The target was a segment of an AfsR/SARP family transcriptional regulator from Streptomyces.

Target sequence: MRFGVLGPLAVWTADGEPVPIPGAKVRALLAHLLVEPGRAVSVGRLVDELWGAALPDDPGNTLQGKVSQLRRALERAEPGGRELVVSGAGASGYLLRTGPGAVDAGRF

Starting minibinder, 80 residues: MKEEIKEEAFKAALRVARENGLFPKDDKKAEKLFRKLFDKHFDKYYEEIKKIRKLTEESFEENEGFFELLLDVFKEFKAQ

Structure prediction before any mutation:
Amino acid sequence: MRFGVLGPLAVWTADGEPVPIPGAKVRALLAHLLVEPGRAVSVGRLVDELWGAALPDDPGNTLQGKVSQLRRALERAEPGGRELVVSGAGASGYLLRTGPGAVDAGRF
Amino acid sequence: MKEEIKEEAFKAALRVARENGLFPKDDKKAEKLFRKLFDKHFDKYYEEIKKIRKLTEESFEENEGFFELLLDVFKEFKAQ
């Protein structure tokens, strides 16, 4: 699966088909994971970036729901897509597991 | 009530489809197909969708039924 972040967020299957990611929060989640590919982004940072001052009642649980939605969207597009969104060891956050050259910003 | 929710859900779905580049905004044929597929799948998710608190795009995008509806519609649309 390939990702473009040098313009609007874009996702493609290995076959080059566009992958739609429904939901503005789910797209924002993916975009934040792509800023630092391969690095875990903490739960607190993701919550702050996605909701800012308008926090949900249970931000960690709400974030887990958005991660679940992202995983389902990626899996619907390509078998194994859900495994690209990895929980950090020791519950430190989430990261996007990408292959070499999967993110266009990483090519420069 | 159901029809009002359905129409507002469609408006939200259309904007999500455009945001994801599913078809050009001026492609009337694609929009008609998208509406047909949306109508086909909507009833399956209505019981969950009707739980929304406001008829806004943000409320629909946070609804699990709406999310699943879009996954079904997007997959079938791309299979055309």

The site on the target combined a proline-rich loop, running from P18 to G23, with neighboring helical surfaces that included A24, V26, R27, Q69, R72, A73, R76 and A77. It offered nonpolar rings and methyl groups, backbone hydrogen-bonding partners and positively charged arginines. The binder met it mainly through helix 4, with further contacts from helices 1 and 3.

Each variant was compared with its parent sequence, the best design up to that point. All structures and outcomes described here were computed predictions, untested by experiment.

## Variant 1: positions 20 and 61

The substitutions were N to L at position 20 and E to F at position 61. Binder N20 had touched target P20 and hydrogen-bonded to R27 and the I21 backbone, while binder E61 bonded to the backbone of target A24. Predicted binding was reduced, and the starting design was kept. The variant could not be placed reliably. Neither new side chain could form hydrogen bonds, a plausible cause.

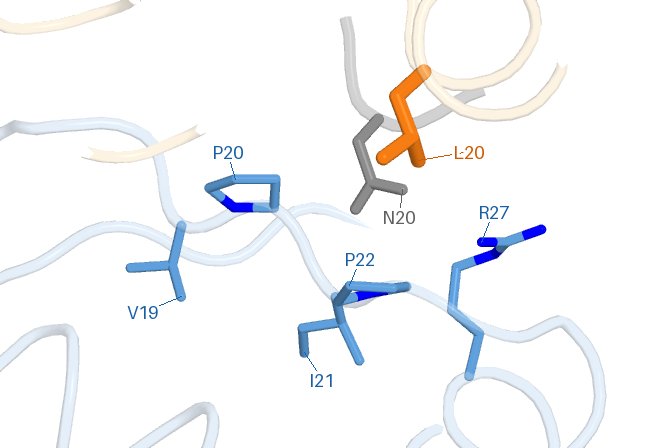
N to L at binder position 20, with the old side chain gray, the new one orange, and target residues including P20, I21 and R27 blue. The close-ups each come from a single predicted structure, whose polar contacts are dashed; the description keeps to bonds found in a majority of the models.

## Variant 2: positions 20 and 67

N to E at position 20 was paired with F to Q at position 67, whose ring had rested against target P22, Q69 and R72. The pair gave weaker predicted binding and was dropped. No dependable arrangement emerged, so either disturbed hydrogen bonding at binder position 20 or loss of the ring could have been responsible.

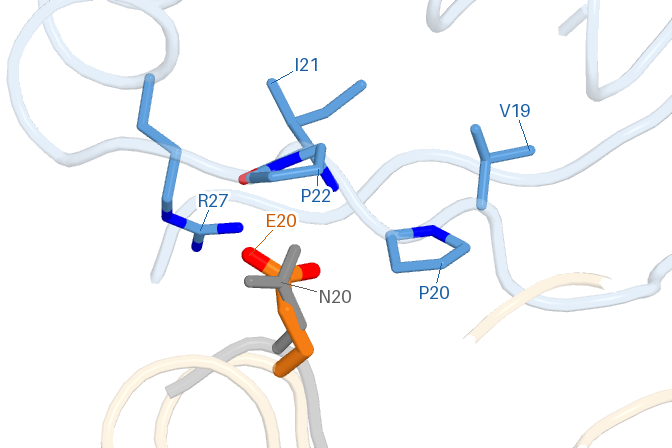
N to E at position 20, overlaid on the parent's pose beside target P20, I21 and R27.

## Variant 3: position 75

K to F at position 75 replaced a helix 4 lysine that lay against target R76. Predicted binding improved, and this variant became the parent sequence. The ring reached target P20 and A77 as well as R76, although binder F67 and L71 lost their packing against target R72 and R76, respectively. Phenylalanine probably helped by bridging the target's loop and helix, and perhaps by removing a positive charge beside an arginine.

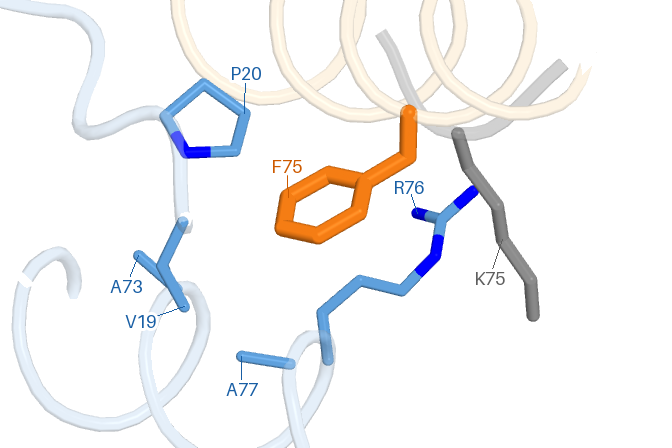
K to F at position 75, with target P20, R76 and A77.

## Variant 4: positions 70 and 74

Next came L to R at position 70 and F to W at position 74. Both helix 4 residues had touched target P22, and F74 also met target P20. Predicted binding was essentially unchanged, so neither was adopted. Binder R70 hydrogen-bonded to the target's P22 backbone and W74 reached target I21. Losses may have offset these gains: binder V16 left target P22, and binder N20 lost its bond to target I21.

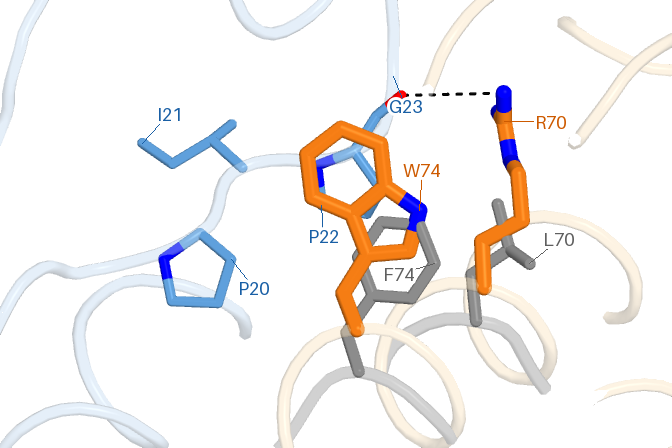
L to R at position 70 and F to W at position 74, with target P20 through G23.

## Variant 5: position 68

E to I at position 68 replaced a helix 4 glutamate that formed a salt bridge with target R72. The substitution made little difference to predicted binding and was not retained. Isoleucine lay against the same arginine, suggesting that nonpolar contact could roughly stand in for the charge pair.

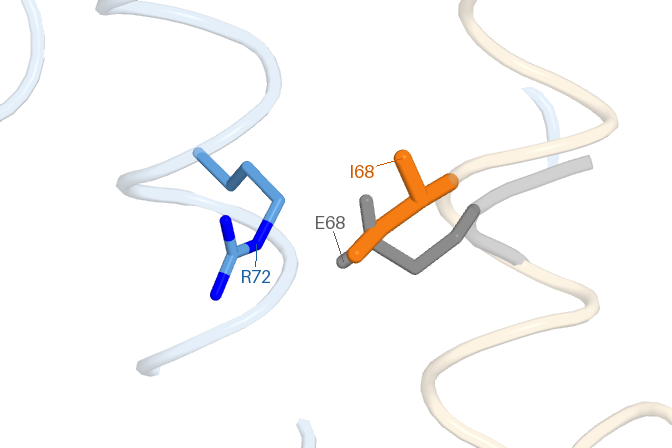
E to I at position 68, beside target R72.

## Variant 6: position 62

In helix 3, E to L at position 62 altered a residue that only grazed target K66. Predicted binding stayed about level, and the parent sequence stood. Leucine merely brushed target T62 and K66, probably burying too little surface to matter.

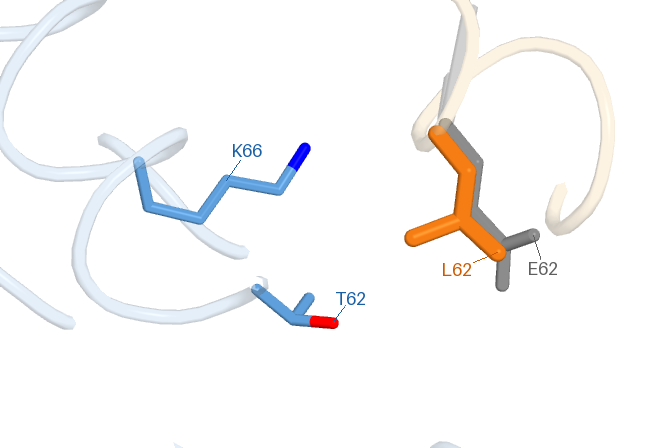
E to L at position 62, with target T62 and K66.

## Variant 7: position 67

F to N at position 67 put a small amide in place of the ring contacting target P22 and Q69. Predicted binding was weaker, and phenylalanine stayed. The complex was too uncertain to assign contacts, but asparagine presumably could not cover the proline as a broad aromatic face did.

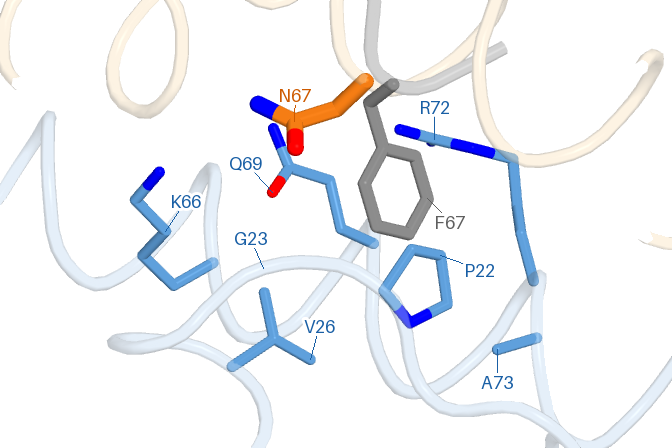
F to N at position 67, with target P22, V26 and Q69.

## Variant 8: position 67

The same ring, lying against target P22 and Q69, was exchanged in F to S at position 67. This reduced predicted binding, and the variant was set aside. Again there was no reliable placement. Together, serine and asparagine suggested that small polar side chains left this space poorly filled.

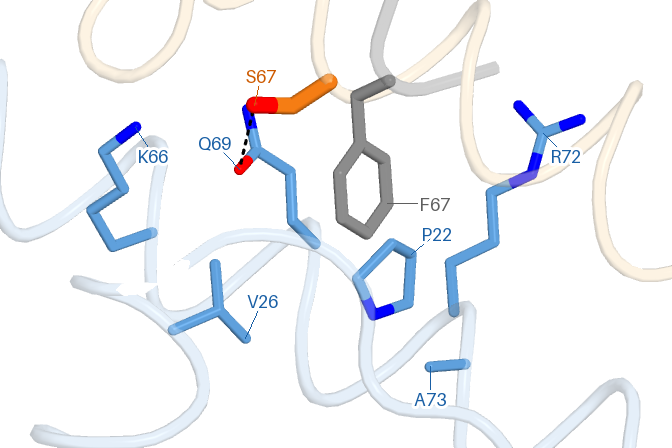
F to S at position 67, with target P22, V26 and Q69.

## Variant 9: position 67

F to Y at position 67 added a hydroxyl to the ring that touched target P22 and Q69. Predicted binding was much stronger, and tyrosine entered the parent sequence. It kept both contacts, reached target V26 and hydrogen-bonded to the P22 backbone. In helix 1, binder E19 now touched target A24, and binder N20 gained a bond to the target's G23 backbone, although binder E64 lost its bond to target Q69. The hydroxyl likely secured the loop without sacrificing aromatic packing.

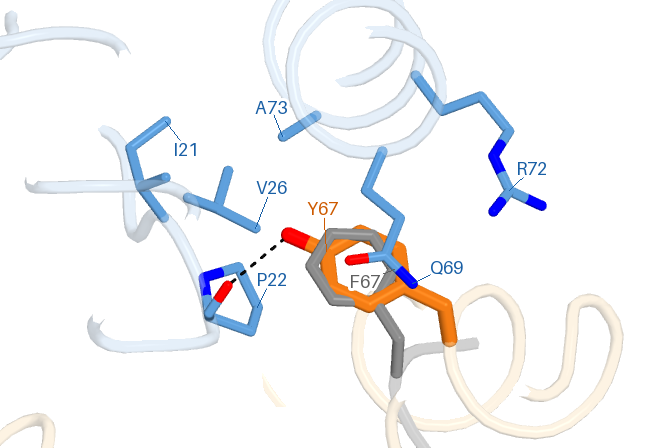
F to Y at position 67, with target P22, V26 and Q69.

## Variant 10: positions 68 and 75

E to D at position 68 accompanied F to K at position 75. In the parent, E68 formed salt bridges with target R72 and R76, and F75 covered target V19, P20, R76 and A77. Predicted binding fell sharply, and both substitutions were discarded. Aspartate preserved the salt bridges, whereas lysine offered only a hydrogen bond to the target's R76 backbone, and binder N20 lost its backbone partners. Removal of the ring seemed the likelier cause, though it was not isolated here.

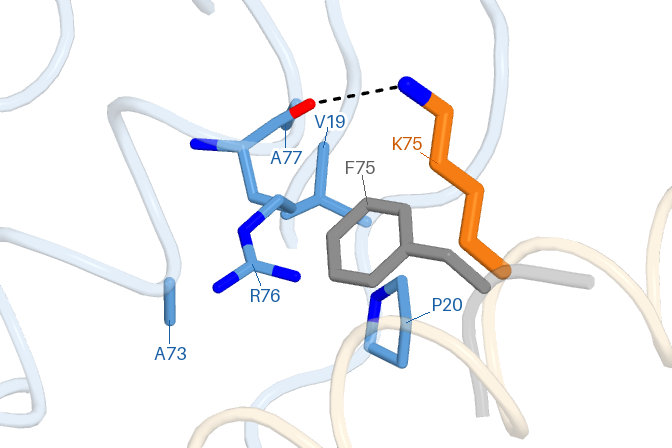
F to K at position 75, with target V19, P20, R76 and A77.

## Variant 11: positions 68 and 75

E to Q at position 68 neutralized the partner of target R72 and R76, while F to E at position 75 replaced the ring spanning target P20 and A77. Predicted binding was greatly reduced, leaving the parent in place. No trustworthy complex was obtained. Lost salt bridges and a carboxylate facing a largely nonpolar patch were both possible explanations.

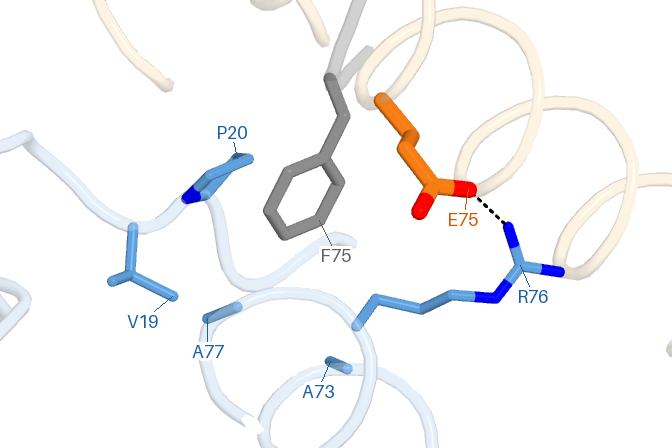
F to E at position 75, with target V19, P20, R76 and A77.

## Variant 12: positions 71 and 75

This variant combined L to E at position 71 with F to Y at position 75. The leucine had sat among target P22, R72 and A73, next to the patch covered by binder F75. Much weaker predicted binding ruled the pair out. The new contacts were uncertain. Burying a charge at position 71 would probably have been costly, but the added hydroxyl could also have contributed.

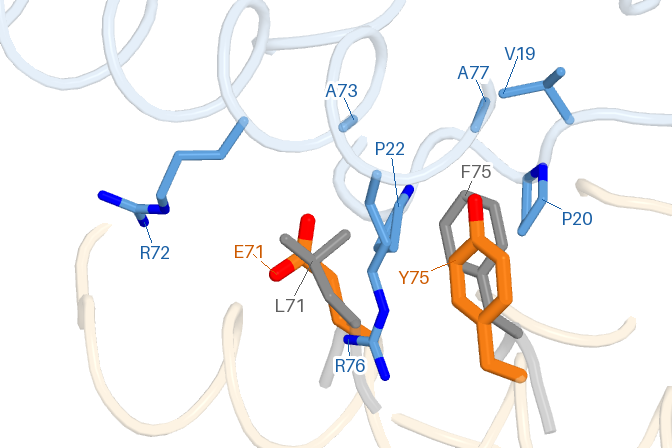
L to E at position 71 and F to Y at position 75, with target P20, P22, A73 and R76.

## Variant 13: positions 74 and 75

F to Y at position 74 and F to K at position 75 changed adjacent rings that shared target P20, with the former also touching P22. Predicted binding dropped steeply, and both phenylalanines were kept. The binder found no well-defined position. The result agreed with the earlier preference for phenylalanine over lysine at position 75, leaving the effect of Y74 unresolved.

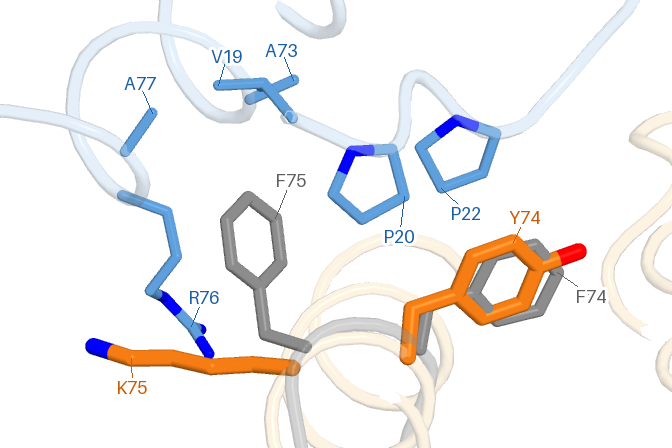
F to Y at position 74 and F to K at position 75, overlaid on the parent's pose beside target P20, P22 and R76.

## Variant 14: positions 52 and 68

I to V at position 52 changed a binder loop residue with no consistent target contact, and E to M at position 68 replaced the salt-bridge partner of target R72 and R76. Predicted binding was stronger, and both were carried forward. Valine likewise made no lasting contact, while methionine lay along target R72. Its flexible chain may have suited the arginine better than branched isoleucine had in an earlier parent. However, the contacts did not clearly explain the gain, and neither substitution was tested alone.

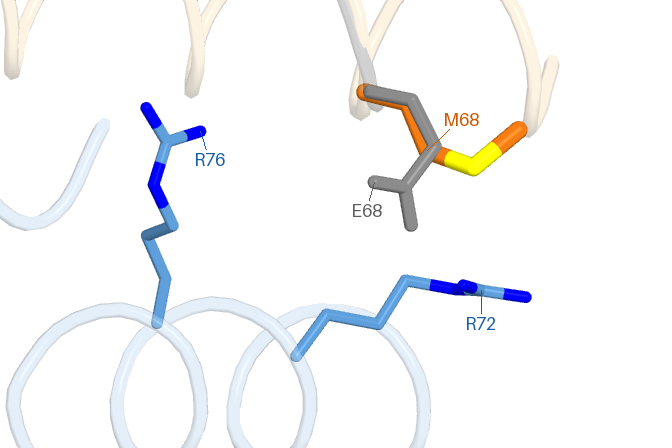
E to M at position 68, with target R72 and R76.

## Variant 15: positions 19 and 70

E to P at position 19 was made with L to Y at position 70. Binder E19 had touched target A24 and by now formed a salt bridge with R27, while the leucine met target P22. Predicted binding was far weaker, so the parent was retained. No credible placement resulted. Proline removed the charge and may have distorted helix 1, while tyrosine may have crowded the target loop.

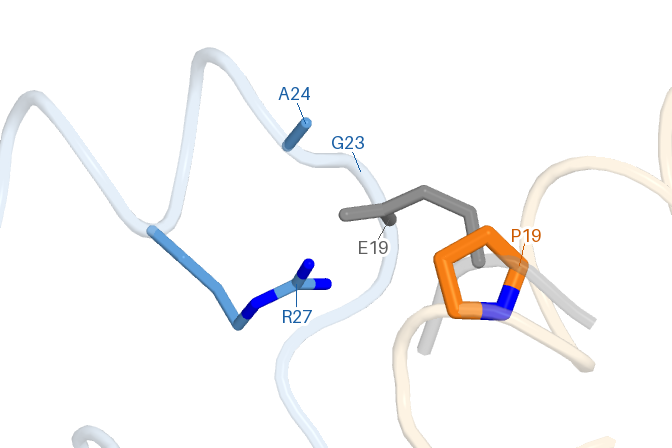
E to P at position 19, overlaid on the parent's pose beside target G23, A24 and R27.

## Variant 16: positions 12 and 75

A to K at position 12 joined F to K at position 75. The helix 1 alanine had no regular target contact, whereas the ring touched target P20, R76 and A77. A large reduction in predicted binding followed, and neither was kept. Binder K75 touched only target R76, and binder E19 lost its hold on target A24 and R27. The missing ring was again a likely cause, though an effect of K12 on helix 1 could not be excluded.

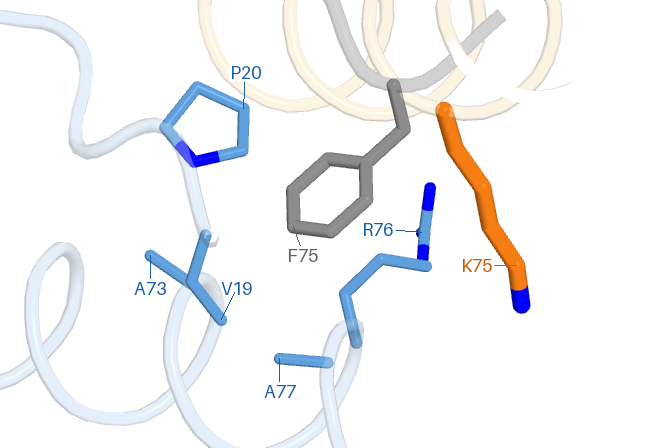
F to K at position 75, with target P20, R76 and A77.

## Variant 17: positions 67 and 68

Y to F at position 67 removed the hydroxyl bonded to the target's P22 backbone, and M to E at position 68 replaced the methionine lying along target R72. Predicted binding was markedly reduced, and the parent stood. Glutamate regained its salt bridge to R72, but phenylalanine lacked both the backbone bond and the contact with target V26. Binder N20 also lost its bond to target G23. This mirrored variant 9 and pointed mainly to the hydroxyl, although position 68 may have contributed.

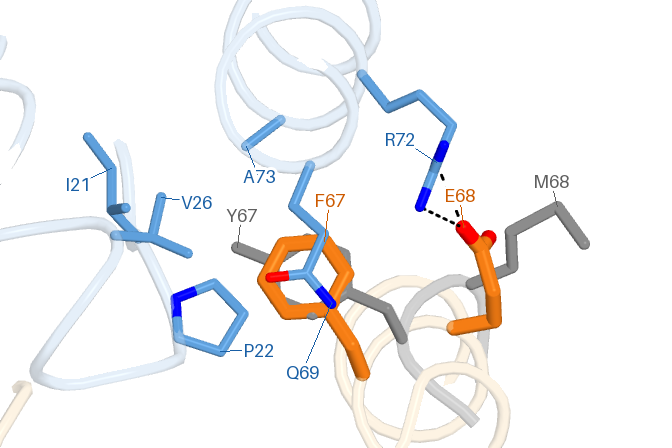
Y to F at position 67 and M to E at position 68, with target P22, V26, Q69 and R72.

## Variant 18: position 62

E to K at position 62 reversed the charge of a residue that now just skimmed target Q69. Predicted binding was about the same, and glutamate remained. Lysine found no steady partner. As with leucine earlier, the position appeared too peripheral for its chemistry to count.

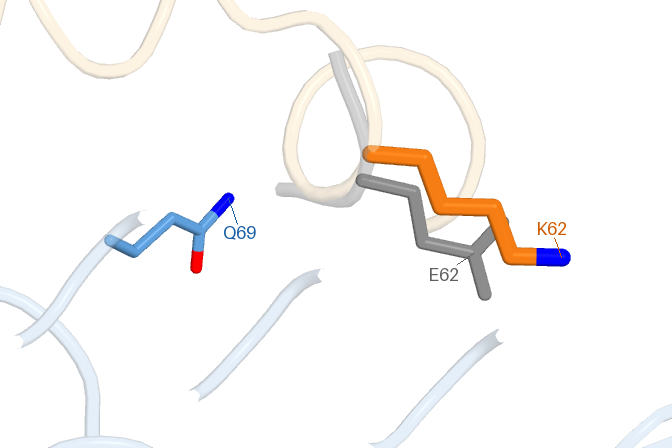
E to K at position 62, with target Q69.

## Variant 19: position 19

E to V at position 19 replaced the glutamate that touched target A24 and paired with R27. Predicted binding became much weaker, and the substitution was rejected. Valine made only glancing contact with R27. Loss of the salt bridge and the A24 packing was the likely reason, possibly compounded by valine's modest tendency to form helices.

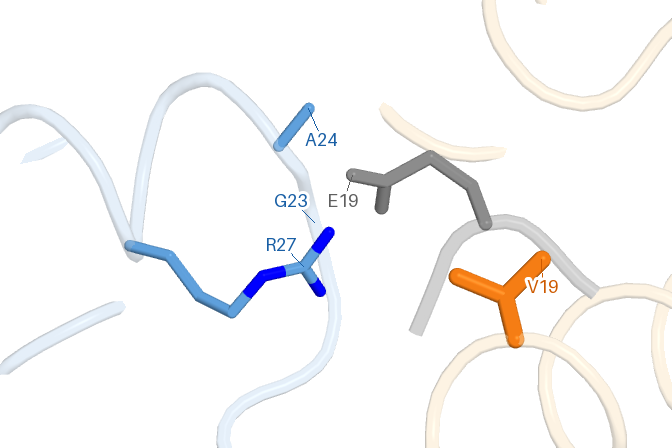
E to V at position 19, with target G23, A24 and R27.

## The resulting design

The best design was variant 14, with much stronger predicted binding than the start and a confidently modelled interface. It carried I to V at position 52, F to Y at position 67, E to M at position 68 and K to F at position 75.

Final sequence: MKEEIKEEAFKAALRVARENGLFPKDDKKAEKLFRKLFDKHFDKYYEEIKKVRKLTEESFEENEGFYMLLLDVFFEFKAQ

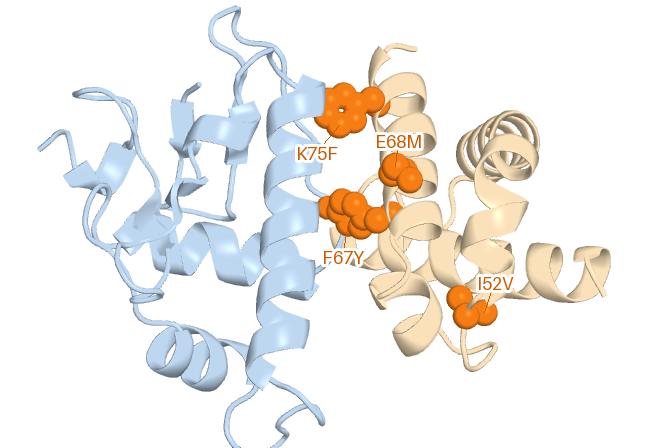
The whole final complex, with the target pale blue, the binder pale orange and side chains that differ from the start as orange spheres.

The predictions favored a binder that covered the target's loop prolines with nonpolar side chains while hydrogen-bonding to the loop backbone. The clearest preferences were tyrosine at position 67, which did both at target P22, phenylalanine at position 75, spanning target P20, R76 and A77, and glutamate at position 19, paired with target R27. Binder N20 supplied further hydrogen bonds, and L70, L71 and F74 completed the nonpolar cover, though these were only ever changed alongside another position. Binder E64 and D72 paired with target R72 and R76, whereas position 68 did not need a charge and position 62 was indifferent to the residues tried.

The changes to avoid, by these predictions, were small polar residues or loss of the tyrosine hydroxyl at position 67, lysine at position 75 and valine at position 19. Paired substitutions argued more tentatively against glutamate at positions 71 and 75, proline at position 19 and replacing the asparagine at position 20.